Client: What is the target, and where does the binder sit?

Consultant: It is an exonuclease domain-containing protein from Uliginosibacterium, possibly just one domain of it. The site is a largely hydrophobic helix face, bordered by a strand and loops. Structures and outcomes here are all computed, so each verdict reflects a predicted interface score and no measured affinity.

Client: Here is the target sequence: MLQPPPIIDVEASGFGRGSYPIEVGCVLPDGRTYCALIQPIAEWQHWDLSAEAVHGISREALREHGLPPLSVAIRLNTLLKGLTVYTDAWGHDYVWLAALHEAAGVPPAYHLEQLSRITPQIEARQWLEVRDDVERSLQVQRHRASADARVLQMTWMCVMGSAGLSNEG

The starting design, a 64-residue minibinder, is: MSLLEKLEALARRRYPKADPDNLEAFIEWARVAFPDDEDNPEDTIKYFLRQAKIFFAMFPGGSR

Co-folded model of the target and the binder:
């Protein structure tokens, strides 16, 4: 039986030194999702306007709707406790999740791995074509972190199914 | 030797048992985070080492 991998995705204030997470989203193996904006702590001052143009999240939205880092970290730990959770943005999501948990003062209760570790050998073009098809079929209206995580999960499932592979673990 | 190459060597010395894939991911982040034009290398080294400590505490790897 093929089980969908849990996946996490992170949006940030931008790239580079001083960047911090502003939104986290995940999808569980059963397909449930969680998404939260993260209220910046006082030390988090970085802001990249070109990144804002892409993710569409204003500082005002973070102030009004963001949850404290502790609240988000606890929720992630509750949902993901003991799981190995996968990410497509190797390096960046790891560092931004580390920043979240440091700000929250609680360590992660889950493990993080690169999605490529469980993805079969296929051409990057083939992966991207399947991902584009999945995005269209799911009718993703905006690229929020949980929607991106769901697209990745479904892309993985499609690639494994069409290759005749199964996650027999 | 470039600053990034020196930083990579420091991380390898400090975390000799880190999963090589996790180390590579961290260094790829560092390439974006620390552009070639570094005006304050001592401050950059301190920031890098702080981030490495957090990263490898949370994602040590090496279970394989």
């Amino acid at each position: 039986m093929l089980q969908p991998p849990p996946i996490i995705d992170v949006e940030a204030s931008g790239f580079g030194r001083g960047s911090y997470p502003i939104e986290v989203g995940c999808v569980l193996p059963d397909g449930r999702t969680y998404c939260a904006l993260i209220q910046p702590i006082a030390e988090w001052q970085h802001w990249d306007l070109s990144a804002e143009a892409v993710h569409g999240i204003s500082r005002e939205a973070l102030r009004e709707h963001g949850l404290p880092p502790l609240s988000v970290a606890i929720r992630l730990n509750t949902l993901l406790k003991g799981l190995t959770v996968y990410t497509d943005a190797w390096g960046h999501d790891y560092v931004w999740l580390a920043a979240l948990h440091e700000a929250a003062g609680v360590p992660p209760a889950y493990h993080l791995e690169q999605l490529s570790r469980i993805t079969p050998q296929i051409e990057a073009r083939q992966w991207l074509e399947v991902r584009d098809d999945v995005e269209r079929s799911l009718q993703v209206q905006r690229h929020r972190a949980s929607a991106d995580a769901r697209v990745l999960q479904m892309t993985w499932m499609c690639v494994m199914g069409s290759a005749g592979l199964s996650n027999e673990g | 030797m470039s600053l990034l190459e020196k930083l990579e060597a420091l991380a390898r010395r400090r975390y000799p048992k880190a999963d090589p894939d996790n180390l590579e991911a961290f260094i790829e982040w560092a390439r974006v985070a620390f552009p070639d034009d570094e005006d304050n290398p001592e401050d950059t080294i301190k920031y890098f080492l702080r981030q490495a400590k957090i990263f490898f505490a949370m994602f040590p790897g090496g279970s394989r």

How do they meet?

Consultant: The binder's third helix and the loop after it lay I54, F55, M58 and F59 against the target around Y94, V95 and A98. Its second helix runs from target W90 toward the loop holding target R17, while binder D19 and D21 form salt bridges with target R117.

Client: What does the first round, Y47R, do?

Consultant: Predicted affinity falls, and the starting design remains the current lead. Binder Y47 rests against target R17 and hydrogen bonds to the backbone of target G18. The variant has no reliable pose, so repulsion between the two arginines is only a plausible explanation.

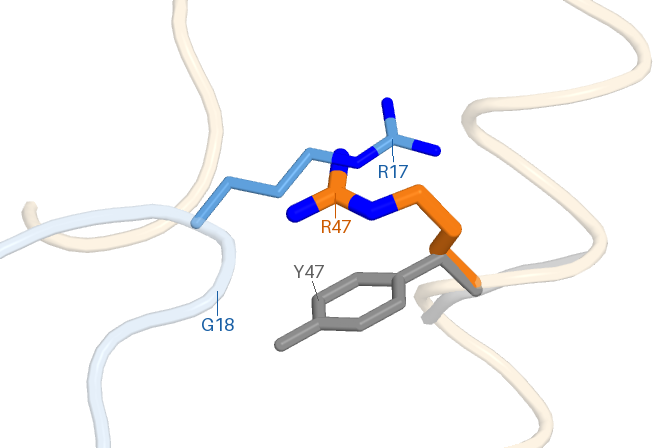
Y47R near target R17 and G18, with the variant laid onto the earlier pose; the old side chain is gray, the new one orange and target residues blue. Here and below, any dashes link polar atoms that lie close in one sampled model; a bond that most other predictions lack is treated as absent in the text.

Client: What about I54V?

Consultant: Computed binding is about level, and the substitution is not kept. Binder I54 touches target A98 and E102. Valine is one carbon smaller, but the variant cannot be placed with confidence, so its contacts are unknown.

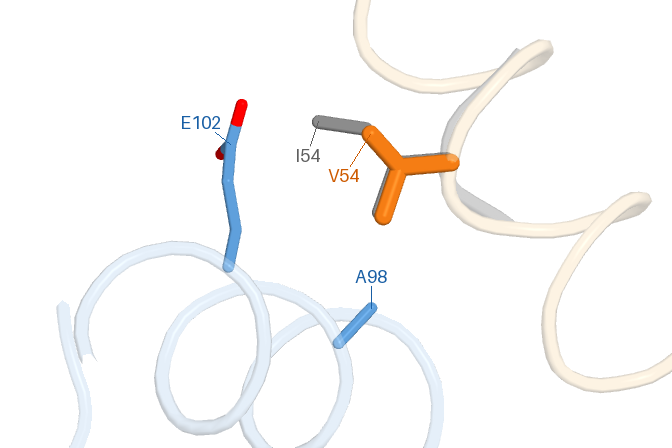
I54V with target A98 and E102.

Client: And Q51I together with M58F?

Consultant: Predicted affinity rises sharply, making this the current lead. Binder Q51 only grazes target V95, whereas I51 lies against target A98, A99 and E102. Binder M58 meets target A98, H101 and P108; F58 sits among target L97, A98, P108, Y110 and L112, and adds a backbone hydrogen bond with L112.

The pose shifts too, with binder P35 reaching target R17 and binder E24, F26 and V32 giving up contacts. Both substitutions probably bury more nonpolar surface, but this round cannot divide the credit.

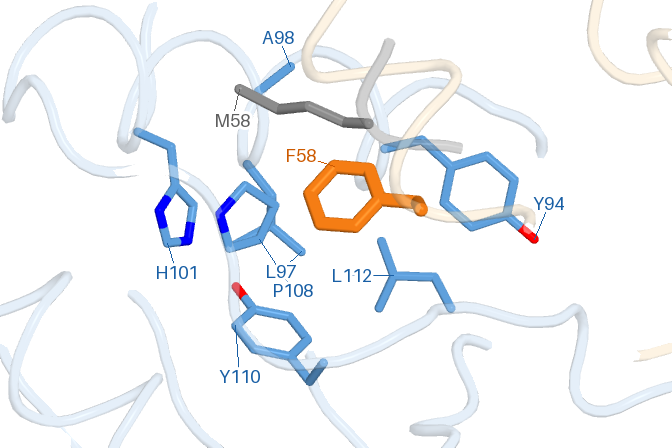
M58F with target Y94, L97, A98, H101, P108, Y110 and L112.

Client: How does A33G fare?

Consultant: It is inferior by the score and is dropped. Binder A33 just brushes target R17. Glycine makes a backbone hydrogen bond there, but binder V32 loses target G16 and binder P35 loses target R17. Its flexibility may loosen the end of the second helix.

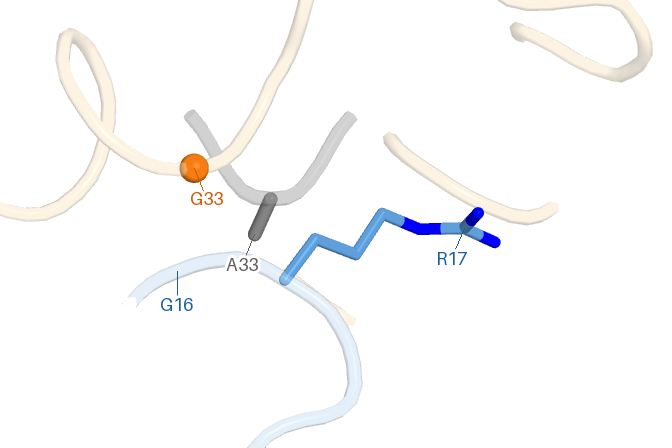
A33G with target G16 and R17.

Client: What happens with I54V on the current lead?

Consultant: This time computed binding goes up, and V54 is carried forward. Valine keeps isoleucine's contacts with target A98, E102 and P108 but lets go of H101, and binder Y47 leaves target E102. Those losses do not explain a gain. Perhaps a smaller side chain fits better beside I51 and F58, since the same substitution makes no clear difference without them.

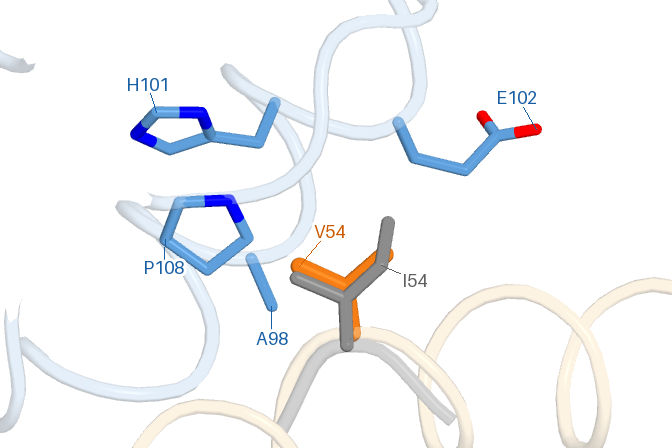
I54V with target A98, H101, E102 and P108.

Client: What does F58L do?

Consultant: It is predicted to diminish binding, so F58 stays. Leucine retains target A98, P108, Y110 and L112, including the backbone hydrogen bond, but misses L97 and H101. It seems to fill this pocket less completely than the broad phenyl ring.

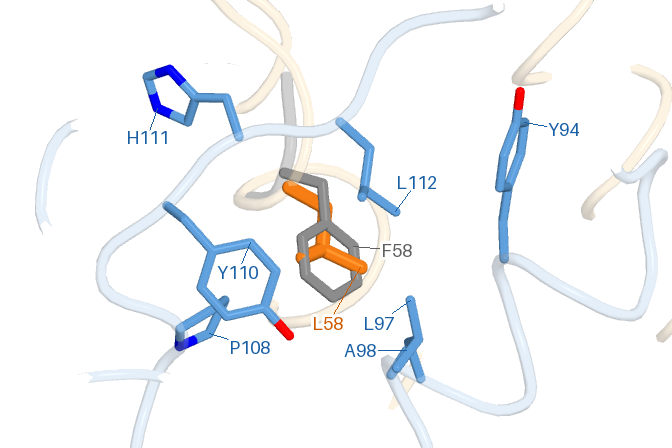
F58L with target Y94, L97, A98, P108, Y110, H111 and L112.

Client: And S63A?

Consultant: Predicted affinity is essentially unchanged, and the current lead stands. The position is in the binder's tail, where neither serine nor alanine has a lasting contact with the target.

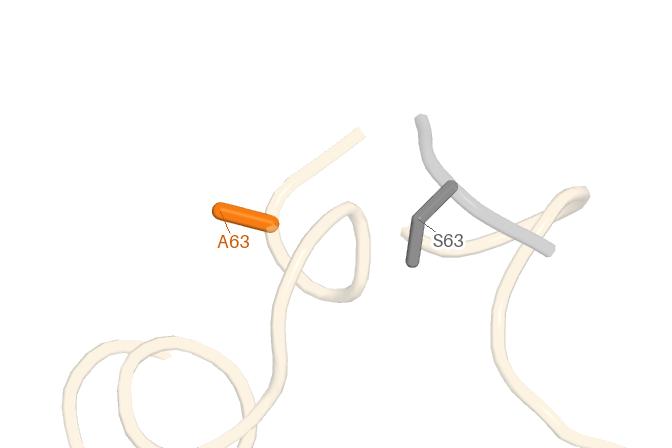
S63A, with the old binder laid onto the new pose and no target residue close enough to draw.

Client: How about V32T with F59Y?

Consultant: Computed binding goes down steeply, and neither is kept. Binder V32 has a faint contact with target G16, while T32 makes a backbone hydrogen bond with target R17. Binder Y59 lies on target Y94 and L112, just as F59 does. Each substitution introduces a hydroxyl that could be costly to bury, but the contacts neither explain the drop nor show which is responsible.

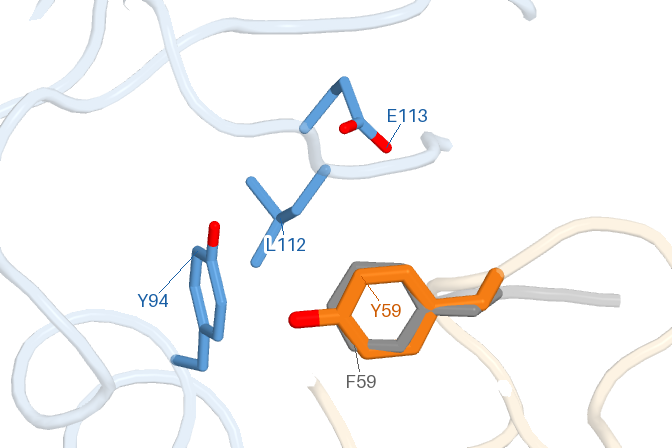
F59Y with target Y94, L112 and E113.

Client: What comes of V32D with A33L?

Consultant: The pair is inferior by the score and is discarded. Binder position 32 trades a light touch on target G16 for one on H92. Binder L33 settles against target G16, where alanine skims G16 and R17. Binder W29 gains target H92, but binder D19 and D21 both lose their salt bridges to target R117. Either the added charge or the added bulk could be unsettling the second helix.

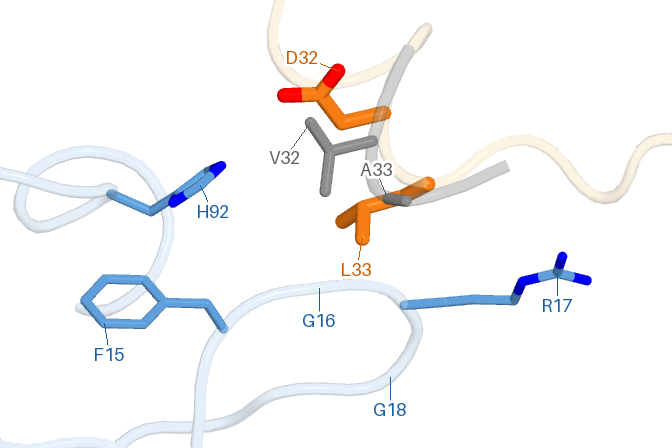
A33L and V32D with target F15, G16, R17, G18 and H92.

Client: And A33E?

Consultant: It is predicted to boost binding and joins the current lead. Where alanine hardly reaches the target loop, binder E33 lies along target R17 and hydrogen bonds to the backbone of target G18. A carboxylate is a good acceptor for backbone NH groups, and the nearby positive arginine probably suits it as well.

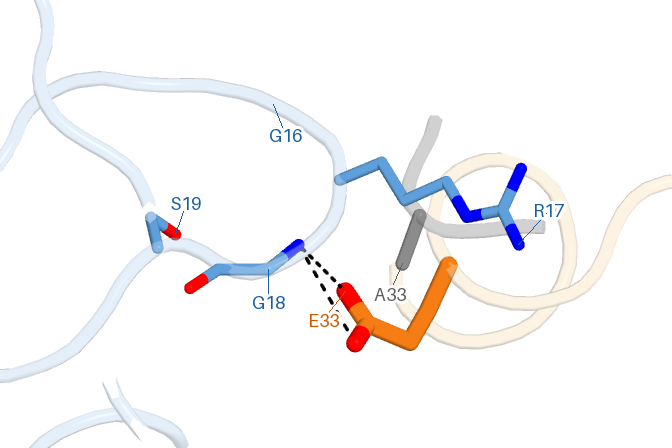
A33E with target G16, R17, G18 and S19.

Client: What does E33V do?

Consultant: Predicted affinity falls, so glutamate stays. Valine touches target G16 but gives up R17 and the hydrogen bond to G18, while binder V32 and V54 each lose a contact. Binder F26, W29 and F58 gain contacts, apparently too little to compensate. This spot seems to reward a polar bond over nonpolar packing.

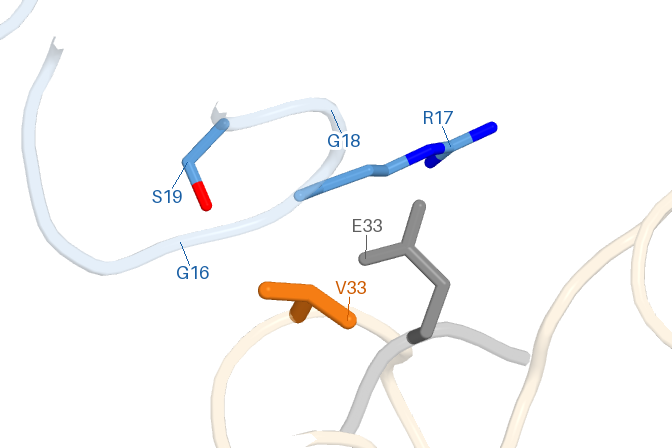
E33V with target G16, R17, G18 and S19.

Client: And E33D?

Consultant: Computed binding goes down, leaving E33 in place. Aspartate has the same charge and still meets target R17, but the bond to target G18 disappears, as does binder V32's contact with target G16. Charge alone seems insufficient: glutamate's extra methylene probably provides the necessary reach.

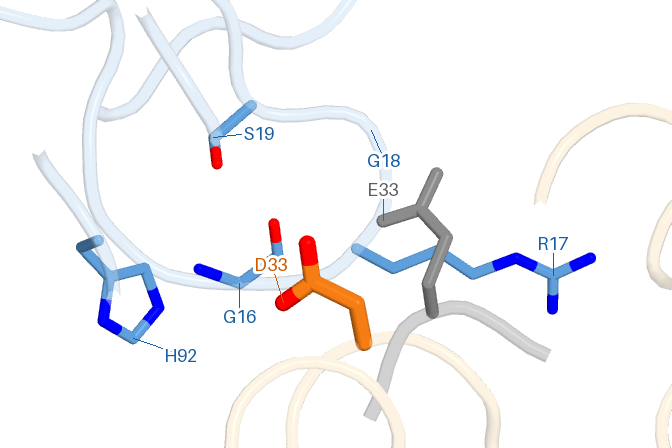
E33D with target G16, R17, G18 and S19.

Client: How does F58Y fare?

Consultant: It is far inferior by the score and is not kept. Binder Y58 loses target L97, Y110 and L112, along with the backbone hydrogen bond, and lies instead against target A98, H101, E102, P107 and P108. The pose shifts: binder D21 approaches the like-charged target E113, binder D19 leaves target R117, and binder E33 leaves target R17. The likely cause is that the pocket has no room or partner for the hydroxyl.

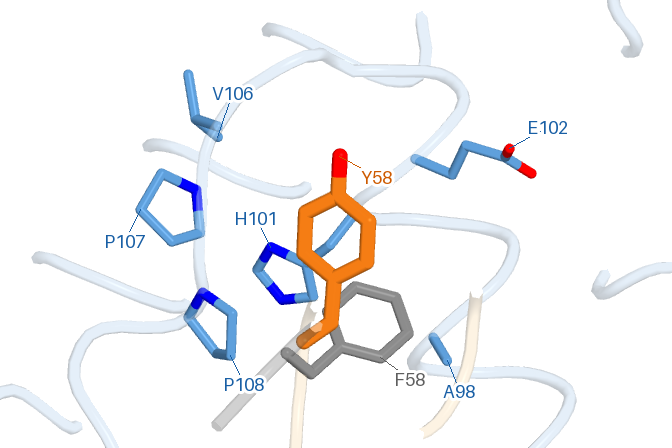
F58Y with target A98, H101, E102, V106, P107 and P108, the old binder laid onto the new pose.

Client: What about F55S with F59L?

Consultant: Predicted affinity falls heavily, and the current lead is unchanged. Binder F55 covers target Y94 and V95, and binder F59 covers target Y94 and L112. Without these rings, no dependable pose emerges. Losing hydrophobic cover around target Y94 is a reasonable explanation, though the two substitutions cannot be judged separately.

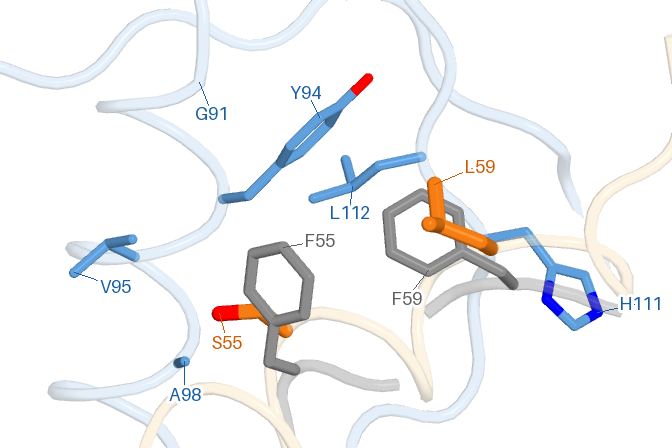
F55S and F59L with target G91, Y94, V95, A98, H111 and L112.

Client: And D19Q?

Consultant: Computed binding holds roughly steady, and D19 is retained. Glutamine gives up the salt bridge to target R117 and finds no regular partner. That bridge apparently contributes little, as is common for charge pairs exposed to water.

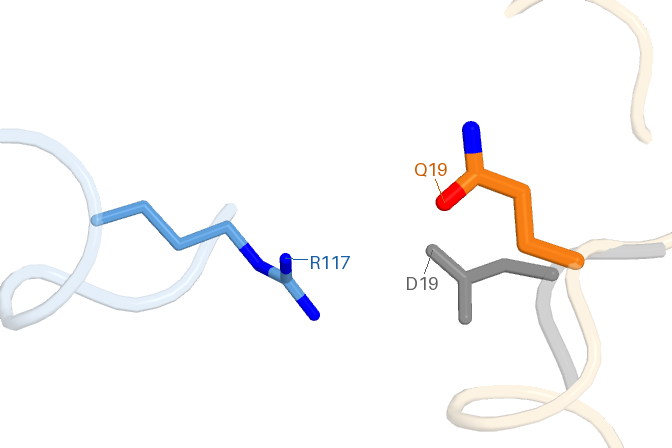
D19Q with target R117.

Client: What happens with D21I and F58H?

Consultant: Together they are predicted to diminish binding greatly, so both are dropped. In the current lead, binder D21 touches target W90 and pairs with target R117, while binder F58 fills its pocket. The variant's pose is too uncertain to read. A smaller, polar histidine would suit that pocket poorly, in keeping with the other replacements of F58, but D21I may share the blame.

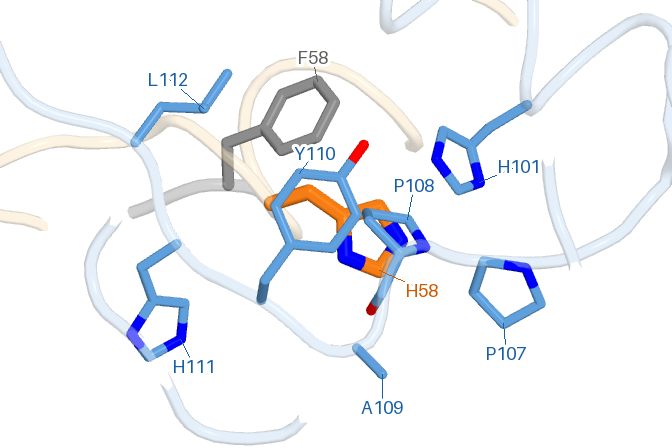
F58H with target H101, P107, P108, A109, Y110, H111 and L112, the variant laid onto the earlier pose.

Client: How about N22K with F55Y?

Consultant: The pair is superior by the score and becomes the current lead. Binder N22 scarcely meets target Y94, whereas K22 lies against that ring and forms a salt bridge with target E113, despite the positive target R117 nearby. Binder Y55 keeps phenylalanine's contacts with target Y94 and V95. The new contacts belong to lysine, but this round does not isolate either substitution.

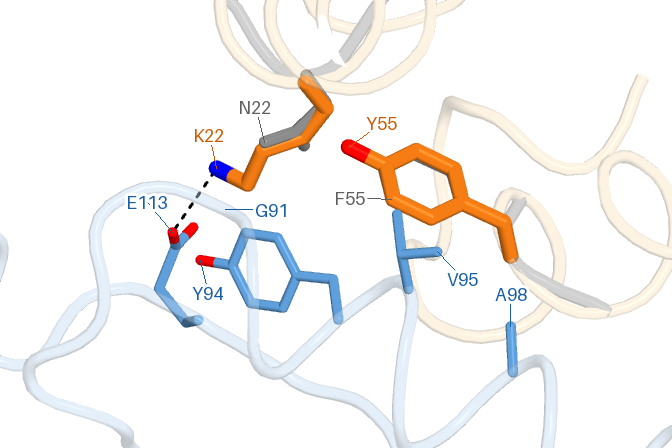
F55Y and N22K with target G91, Y94, V95, A98 and E113.

Client: What does K22S do?

Consultant: Predicted affinity falls, so K22 stays. Serine loses both target Y94 and E113; binder F58 also loses target H101, and binder F59 loses target L112. With Y55 still present, this supports a contribution from lysine itself, probably through its long nonpolar stem and charged tip.

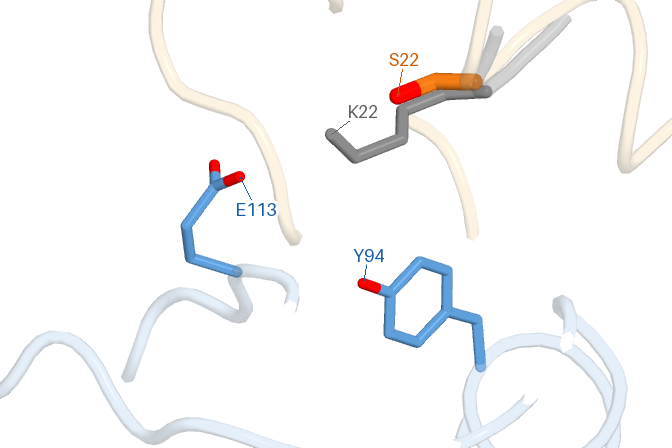
K22S with target Y94 and E113.

Client: And D21E?

Consultant: The two are about equal by the score, and D21 is kept. In the current lead, aspartate has no persistent target contact, while the longer glutamate forms a salt bridge with target R117. As with D19Q, pairing with that arginine appears to matter little.

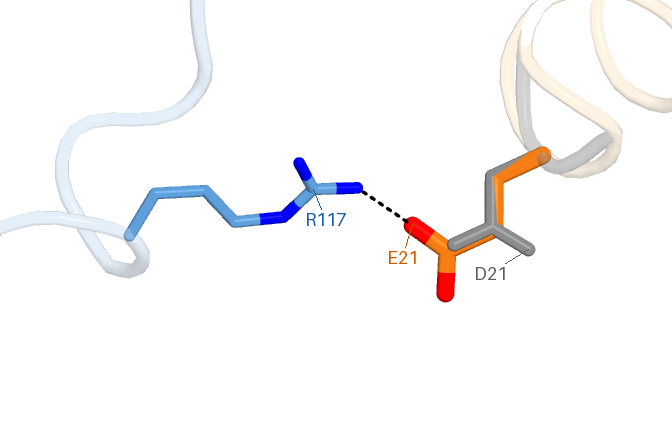
D21E with target R117.

Client: Which design is best overall?

Consultant: The one carrying N22K, A33E, Q51I, I54V, F55Y and M58F. Its predicted affinity is far above the starting design's, and its interface is modelled with confidence. Its sequence is: MSLLEKLEALARRRYPKADPDKLEAFIEWARVEFPDDEDNPEDTIKYFLRIAKVYFAFFPGGSR

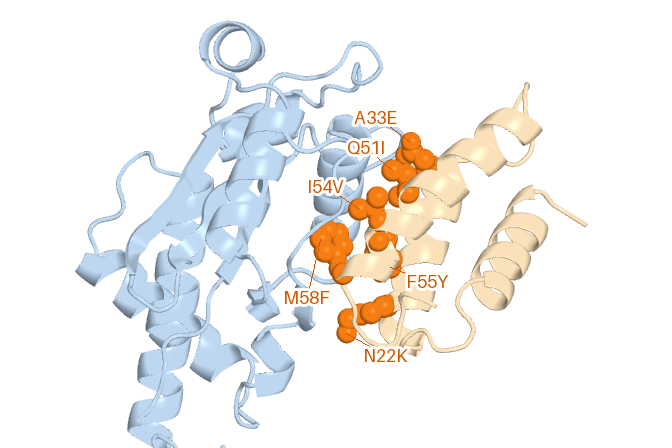
The final complex, with the target pale blue, the binder pale orange and side chains that differ from the start as orange spheres.

Client: So what does this target want from a binder?

Consultant: The predictions favor a hydrophobic core built around phenylalanine at binder position 58, in the pocket lined by target L97, A98, H101, P108, Y110 and L112. Beside it go isoleucine at binder 51 and valine at 54 against the target helix, with aromatic rings at 55 and 59 over target Y94, although 51, 55 and 59 are only ever changed in pairs.

At the edges, they favor long charged side chains: glutamate at binder 33 to reach the backbone of target G18, and lysine at binder 22 to span target Y94 and E113. Salt bridges to target R117 and the binder's tail at 63 seem to offer little.

They disfavor leucine or tyrosine at binder 58, shorter or nonpolar residues at 33, serine at 22 and, on the starting design, arginine at 47. Removing the rings at 55 and 59 together also fares badly in the predictions, as do the pairs that put a polar residue at 32 or histidine at 58.